The starting design was a 66-residue helical minibinder modelled against a periplasmic protein from Shewanella. All structures and binding outcomes described here were computed, not measured.

Target sequence: MSFINIIRTLFAFSVLFCSAASAYENPIVVSYAVQPINKFNQQLGQAQQESLKWTQAPESISAHYSGDNFTLARIKNFEGKVVTYSVSQQNSKHPKMLLILSMEKQKGLWSVDAAKLTWQCKNGLHFGTDRC

Starting binder sequence: MSRKLREFLEENAELFEESGGERALRAVVEFFYRNYGMSEEQVFEFLRSMSPSMIRAVIRLALASA

Modelled complex:
Amino acid sequence: MSFINIIRTLFAFSVLFCSAASAYENPIVVSYAVQPINKFNQQLGQAQQESLKWTQAPESISAHYSGDNFTLARIKNFEGKVVTYSVSQQNSKHPKMLLILSMEKQKGLWSVDAAKLTWQCKNGLHFGTDRC
Amino acid sequence: MSRKLREFLEENAELFEESGGERALRAVVEFFYRNYGMSEEQVFEFLRSMSPSMIRAVIRLALASA
Repeated sequence: MSFINIIRTLFAFSVLFCSAASAYENPIVVSYAVQPINKFNQQLGQAQQESLKWTQAPESISAHYSGDNFTLARIKNFEGKVVTYSVSQQNSKHPKMLLILSMEKQKGLWSVDAAKLTWQCKNGLHFGTDRC
Repeated sequence: MSRKLREFLEENAELFEESGGERALRAVVEFFYRNYGMSEEQVFEFLRSMSPSMIRAVIRLALASA
């Protein structure tokens, strides 16, 4: 069996798994609560002056904002802007919450320009802000 | 309010004082109870793993939802 055939087989499997995952990861968001960003951006700016590693990528900035209870589910890149989607980890009766962070890079430094929090009711199909 | 949540409030007093101190924590507990049936112990375990930024976001959400 040639080396080329092994590479082709591995590529096909990867494409199949990625397609299934992508179809499952599109949340429906009908409303959200806007969150203040000034204090976080002050913390981020101070950490950038110290060249701390977590400030150097949107993924790690998002993780620093949310802490350990949230996992990055999706990242979208736009011209000069990145949007991260982080979901709360399922743990017993923990709420399924979605954090959406919009980040811009100016002069080599990231900042948050919007933060939004929304939640899904138990057995709900969408993220919103209505009482359950 | 449970002992663990009171200790959490004291350990994070500056953060909670931004939004009304104990009243803010009670709003968070009520939000999770009403929407998810979470006990005070479950709320404590959920909050203790959050960053300060996320706790602020959850407080704001709970107060707006009251």

Binder helix 2 lay against target P95, M97 and W119 and reached the target's terminal C132. Helix 3 met the target loop containing D68 and N69, while helix 4 ran from target Y65 past Q35 to the strand residues L117 and W119. In helix 1, E18 formed a salt bridge with target K39. Each mutant was compared with its parent, the best design at that point.

## Mutant 1: A57F

Binder A57, in helix 4, rested against target Q35. Replacing it with phenylalanine gave a far poorer predicted binder. No reliable pose emerged, but the ring probably needed more room than this site offered.

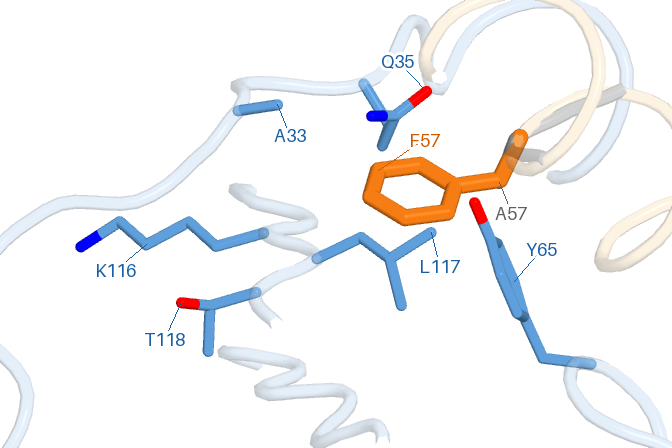
A57F overlaid on the parent's pose near target Q35, Y65 and L117, with the old side chain gray, the new one orange and target residues blue. Each close-up shows one of several predicted models, with close polar atoms joined by dashes; the text counts only contacts that most of the models share.

## Mutant 2: F46M/M54E

Binder F46, in helix 3, touched target N69, H94 and P95, and M54, in helix 4, lay among target Y65, S66, F70 and L99. The double mutant was a poorer predicted binder and could not be placed with confidence. Either losing the ring or putting a charge in largely nonpolar surroundings could have been responsible.

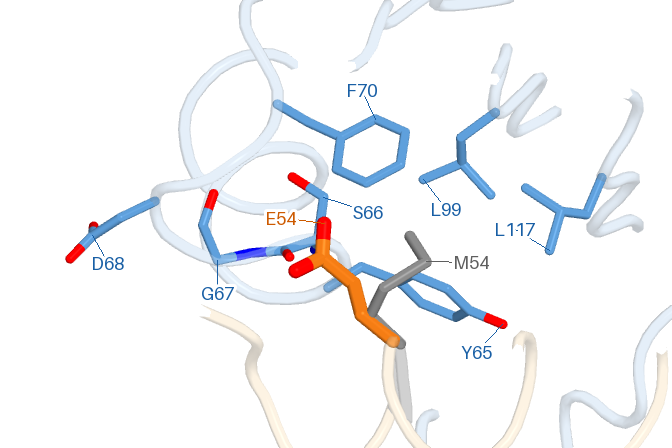
M54E overlaid on the parent's pose, with target Y65, S66, F70 and L99.

## Mutant 3: F32A/F46Y

F32A removed a helix 2 ring that contacted target P95 and M97, while F46Y added a hydroxyl to the ring beside target N69 and P95. The result was a far poorer predicted binder, with an uncertain pose. Both mutations may have disturbed the packing around target P95, although this pair could not separate their effects.

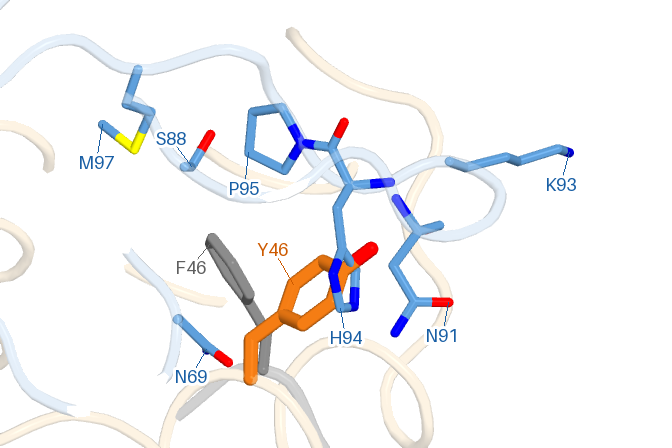
F46Y overlaid on the parent's pose, with target N69, H94, P95 and M97.

## Mutant 4: S49T

Binder S49, in helix 3, shared a backbone-to-backbone hydrogen bond with target D68. Threonine here made a poorer predicted binder, without a dependable pose. The contacts do not explain this, since threonine offers the same backbone groups, though its branched side chain is generally less comfortable in a helix.

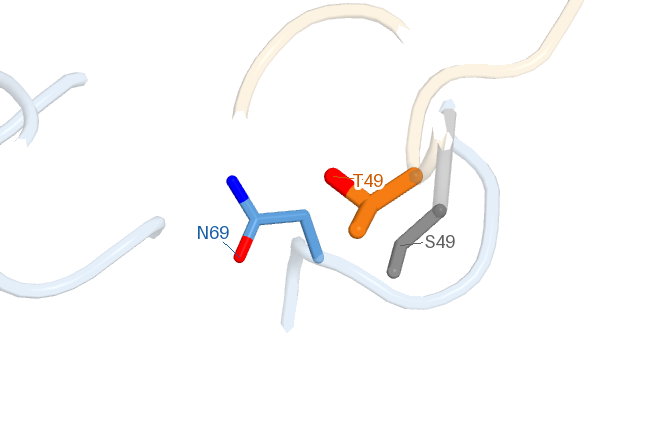
S49T beside target N69.

## Mutant 5: N35D

Binder N35, in helix 2, lay against target C132 and hydrogen-bonded to its backbone. With aspartate, the design was a far poorer predicted binder and had no well-defined placement. Aspartate has nearly the same shape but cannot donate a hydrogen bond, and its charge may have been repelled by the target's terminal carboxylate.

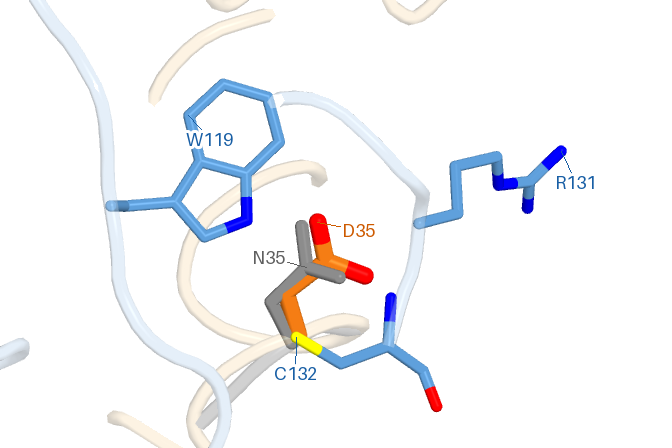
N35D overlaid on the parent's pose, with target W119, R131 and C132.

## Mutant 6: F46A

F46A cut the binder ring that touched target N69, H94 and P95 back to a methyl group. This mutant was a far poorer predicted binder, and its pose was unresolved. Alanine could still offer the backbone hydrogen bond that F46 made to target N69, so the loss probably reflected missing side-chain packing.

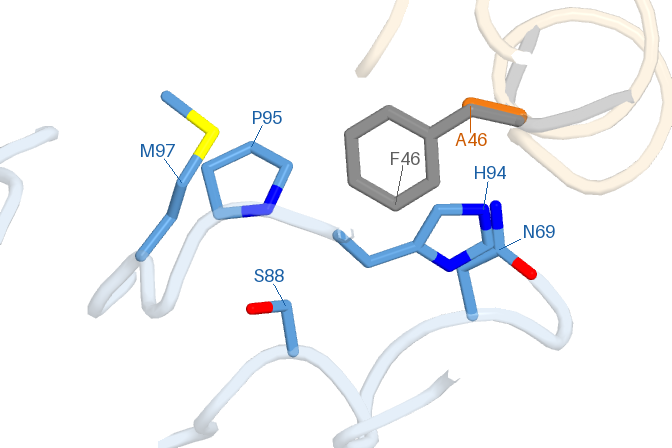
F46A overlaid on the parent's pose, with target N69, H94 and P95.

## Mutant 7: R60N

Binder R60, in helix 4, leaned on target Q35 and P36. Substituting asparagine produced a far better predicted binder, which became the parent.

N60 kept both contacts and added hydrogen bonds to target Q35 and the backbone of target V34. Elsewhere, binder Y36 gained contact with target W119 and a backbone hydrogen bond with target K122, while binder S49 lost its bond to target D68. A short, neutral amide apparently matched the nearby polar groups better than a long, charged side chain did.

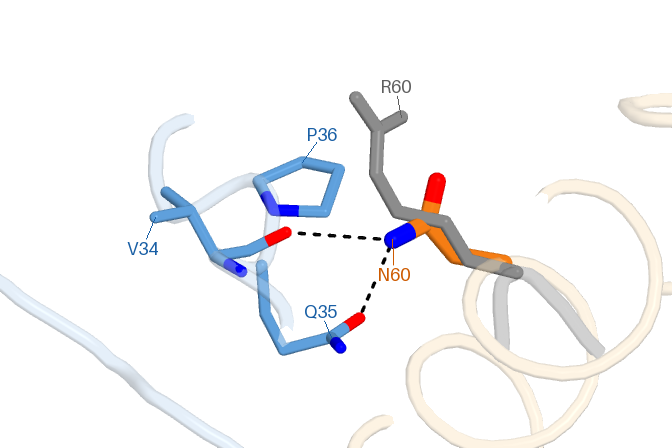
R60N with target V34, Q35 and P36.

## Mutant 8: S53A/L61V

In binder helix 4, S53 touched target Y65, and L61 touched target L117 and W119. Shortening both gave a better predicted binder, and the pair was carried forward with R60N.

A53 and V61 kept the same partners. The bond between binder S49 and target D68 returned, while binder Y36 lost its recent gains and N60 lost contact with target P36. Alanine favors helices and may suit an aromatic neighbor, and valine may fit more easily against the target strand, but neither mutation could be credited alone.

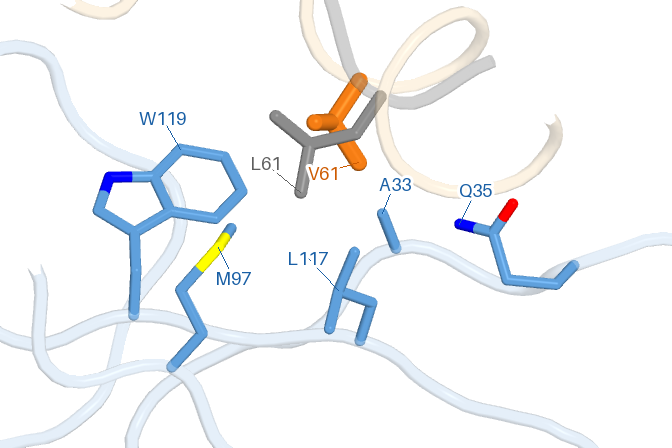
L61V with target M97, L117 and W119.

## Mutant 9: A53V/R56H

This pair enlarged binder A53, next to target Y65, and replaced R56, also in helix 4, which lay against the similarly charged target K39. Predicted binding was essentially unchanged, and the parent was retained.

V53 reached target F40 as well as Y65, H56 only grazed target P36, and binder S51 gained a backbone-to-backbone bond with target S66. Added packing and relief of repulsion may have offset the lost contact with target K39, or both positions may simply be tolerant.

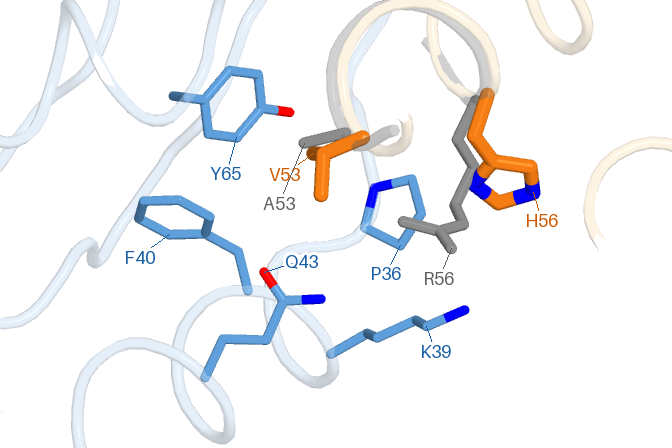
A53V and R56H with target P36, K39, F40 and Y65.

## Mutant 10: M54E/V61W

Glutamate replaced binder M54, which in this parent contacted target Y65, S66, F70, L99 and L117, and tryptophan replaced V61, beside target L117 and W119. Together they made a far poorer predicted binder, with no trustworthy pose. A buried charge and excess bulk were both plausible causes.

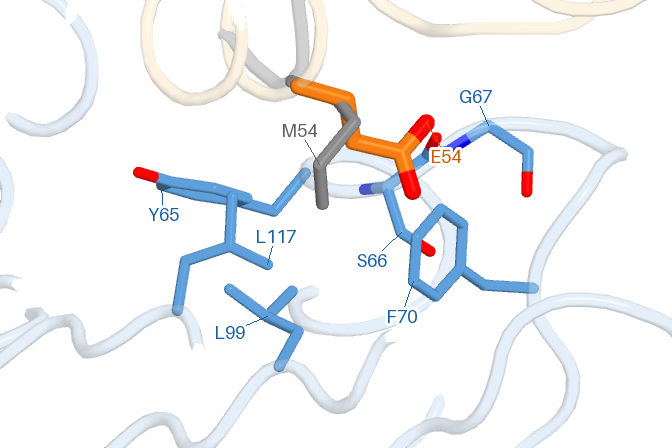
M54E overlaid on the parent's pose, with target Y65, F70, L99 and L117.

## Mutant 11: F31I/N60V

Binder F31, in helix 2, rested on target W119, and N60 hydrogen-bonded to target Q35. Exchanging them for isoleucine and valine yielded a far poorer predicted binder whose position remained uncertain. Valine cannot make the amide's hydrogen bond and isoleucine lacks an aromatic face, so either could have contributed.

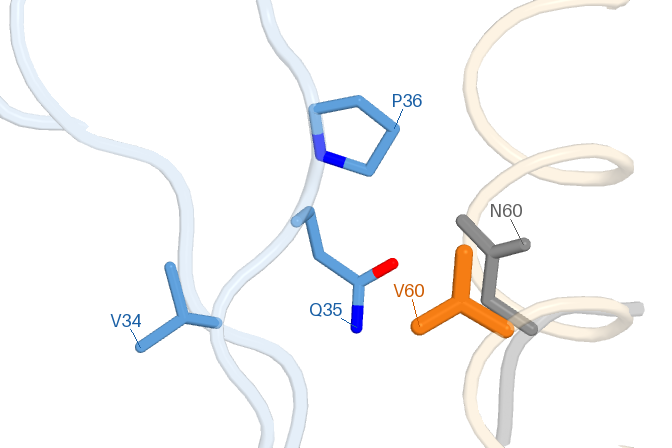
N60V with target V34, Q35 and P36.

## Mutant 12: F46Y

F46Y was now made alone, at a binder ring surrounded by target N69, S88, P95 and M97. The mutant was a far poorer predicted binder and lacked a reliable pose. Because only a hydroxyl was added, the site seemed to have either no room or no hydrogen-bonding partner for it.

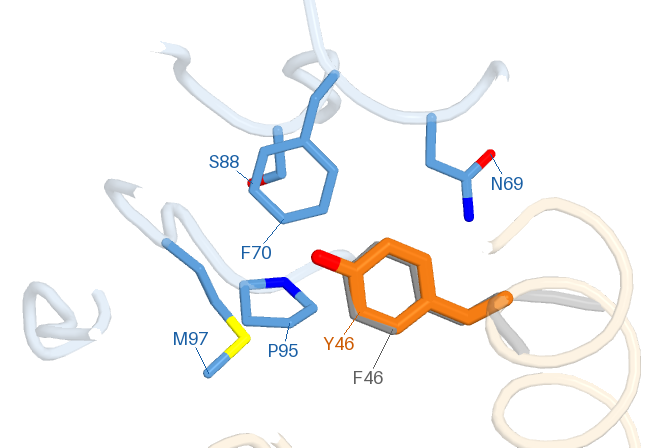
F46Y overlaid on the parent's pose, with target N69, S88, P95 and M97.

## Mutant 13: M54D

Aspartate took the place of binder M54 among target Y65, S66, F70, L99 and L117. This gave a far poorer predicted binder, for which no convincing complex was obtained. A short carboxylate would fill the pocket badly and be costly to strip of water, an interpretation consistent with both mutants containing M54E.

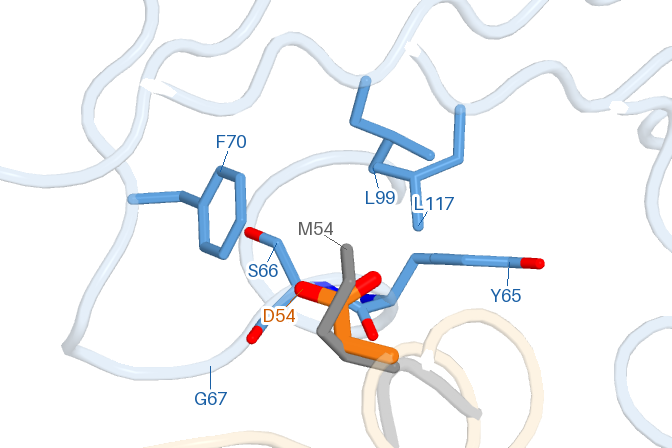
M54D overlaid on the parent's pose, with target Y65, F70, L99 and L117.

## Mutant 14: V61W

Binder V61, against target L117 and W119, was changed to tryptophan on its own. The design became a far poorer predicted binder.

W61 kept both partners and also reached target M97. However, binder F32 lost target M97, binder F46 lost target S88, and binder N35 lost its hydrogen bond to target C132. The large ring appeared to win its local contact by prying other parts of the interface apart.

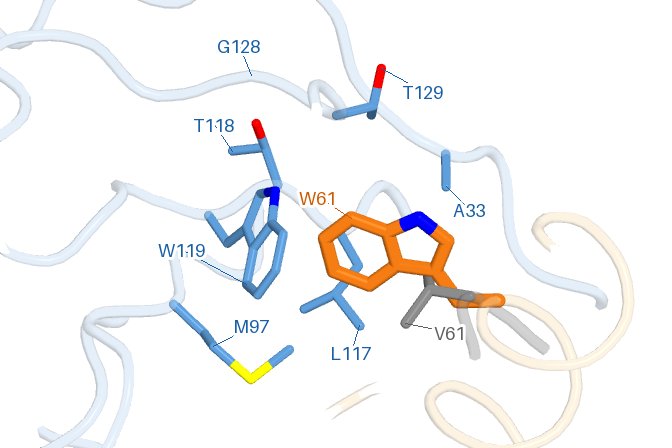
V61W with target M97, L117 and W119.

## Mutant 15: A57T

A57T put a modestly larger, branched side chain where the binder's alanine met target Q35. It was a far poorer predicted binder, with no settled pose. Taken with A57F, this suggested that helix 4 approached the target too closely here to accept much more than a methyl group.

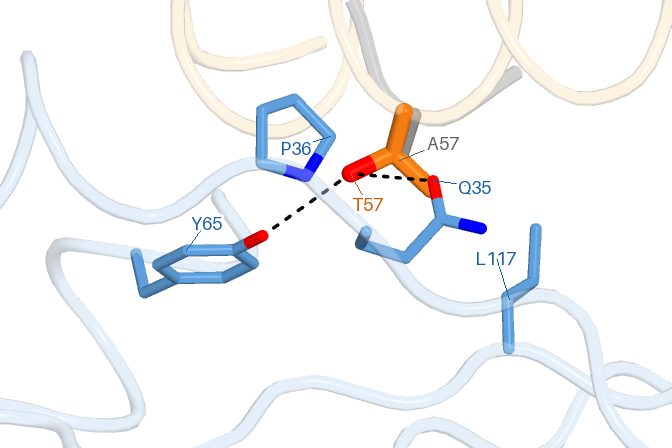
A57T with target Q35, P36, Y65 and L117.

## Mutant 16: Y36I

Binder Y36, in helix 2, contacted target P95 and C121 and hydrogen-bonded to the backbone of target Q120. Isoleucine in its place gave a far poorer predicted binder. I36 retained only the contact with target P95, presumably because it had neither the reach of the ring nor its hydroxyl.

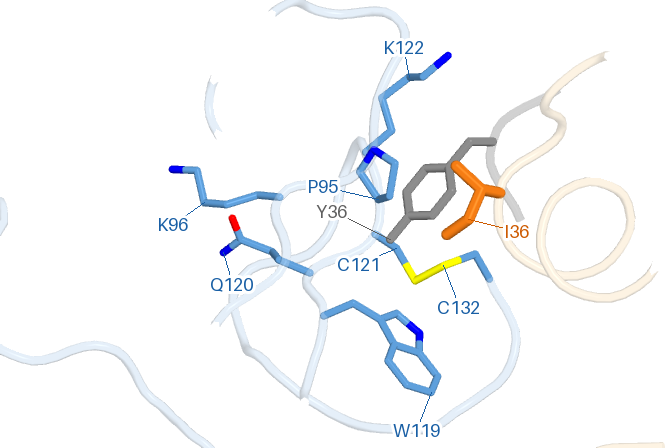
Y36I with target P95, Q120 and C121.

## Mutant 17: F31M/Y36L

Two rings in binder helix 2 were replaced together: F31, against target W119, and Y36, which engaged target P95, Q120 and C121. The outcome was a far poorer predicted binder that could not be positioned reliably. Hydrophobic character alone seemed insufficient, as with Y36I, although the share due to F31M remained unknown.

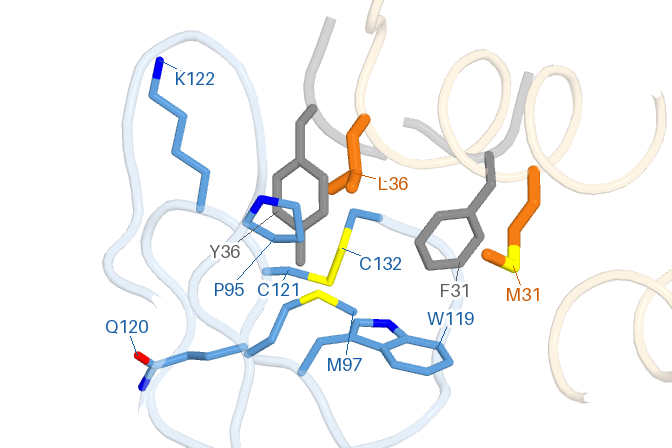
F31M and Y36L with target P95, W119, Q120 and C121.

## Mutant 18: S51G

Binder S51, in the loop before helix 4, hydrogen-bonded to the backbone of target Y65. The glycine mutant was a better predicted binder and became the parent. G51 instead formed a backbone-to-backbone hydrogen bond with target S66. Glycine's conformational freedom probably let the loop settle more comfortably against the target.

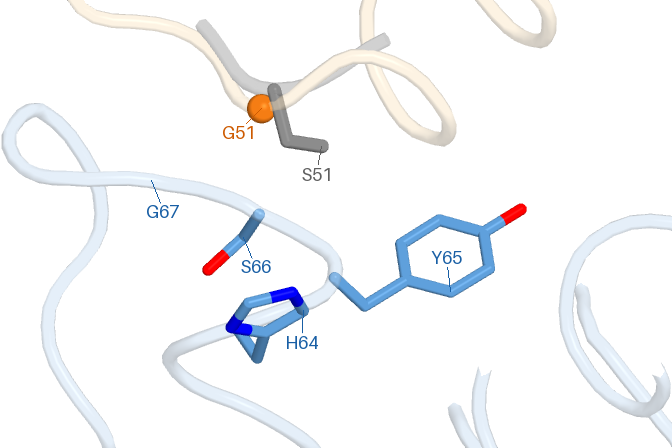
S51G with target H64, Y65, S66 and G67.

## Mutant 19: F46S

Serine replaced binder F46, whose ring sat among target N69, S88, P95 and M97. The mutation produced a far poorer predicted binder. S46 made no persistent contact with the target, the binder shifted, and its N35 lost the hydrogen bond to target C132. The ring therefore seemed to help hold the whole binder in register.

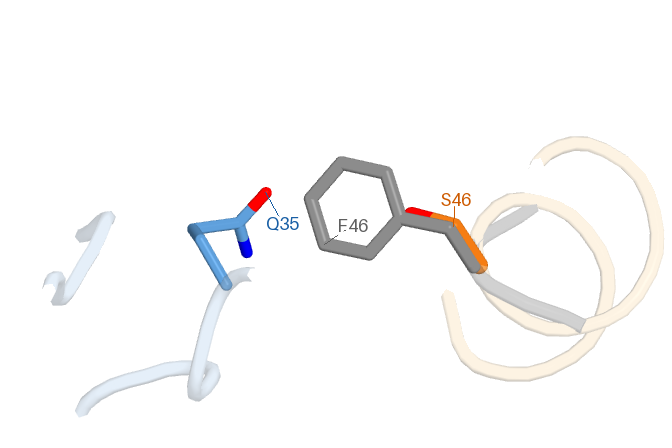
F46S with the parent overlaid on the mutant's pose, and target Q35 drawn.

## The final design and the target's preferences

The best design was mutant 18, which carried S51G/S53A/R60N/L61V and was a far better predicted binder than the start.

Final binder sequence: MSRKLREFLEENAELFEESGGERALRAVVEFFYRNYGMSEEQVFEFLRSMGPAMIRAVINVALASA

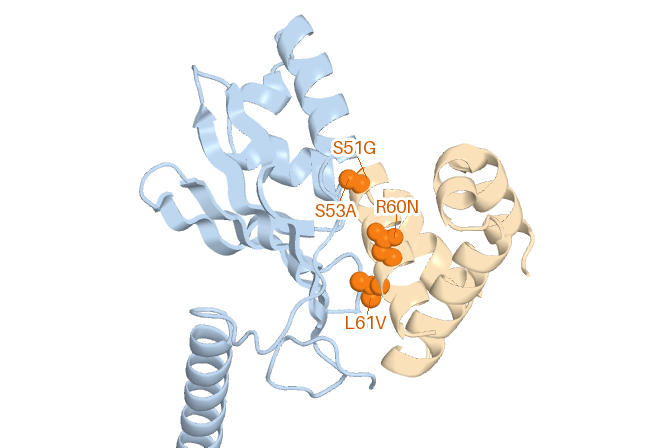
The final complex, with the target pale blue, the binder pale orange and side chains that differ from the start as orange spheres.

The final interface was modelled with confidence, and the predictions favored two closely fitted hydrophobic anchors. Binder position 46 was best served by phenylalanine against target N69, S88, P95 and M97, with alanine, serine and even tyrosine each far poorer. Position 54 favored methionine over an acidic residue among target Y65, F70, L99 and L117. Binder F31 and F32 extended the nonpolar surface over target P95, M97 and W119, although neither was mutated alone.

Around these anchors, the predictions favored neutral hydrogen-bonding side chains: asparagine at binder position 35 for the backbone of target C132, tyrosine at 36 for the backbone of target Q120, and asparagine at 60 for target Q35. Small residues were preferred in and just before helix 4, namely glycine at 51, alanine at 57, and alanine at 53 paired with valine at 61. Binder positions 53 and 56 tolerated a joint substitution. For predicted binding, the changes to avoid were negative charge at 35 or 54, added bulk at 57, tryptophan at 61, threonine at 49, and replacement of the aromatic residues at 36 and 46.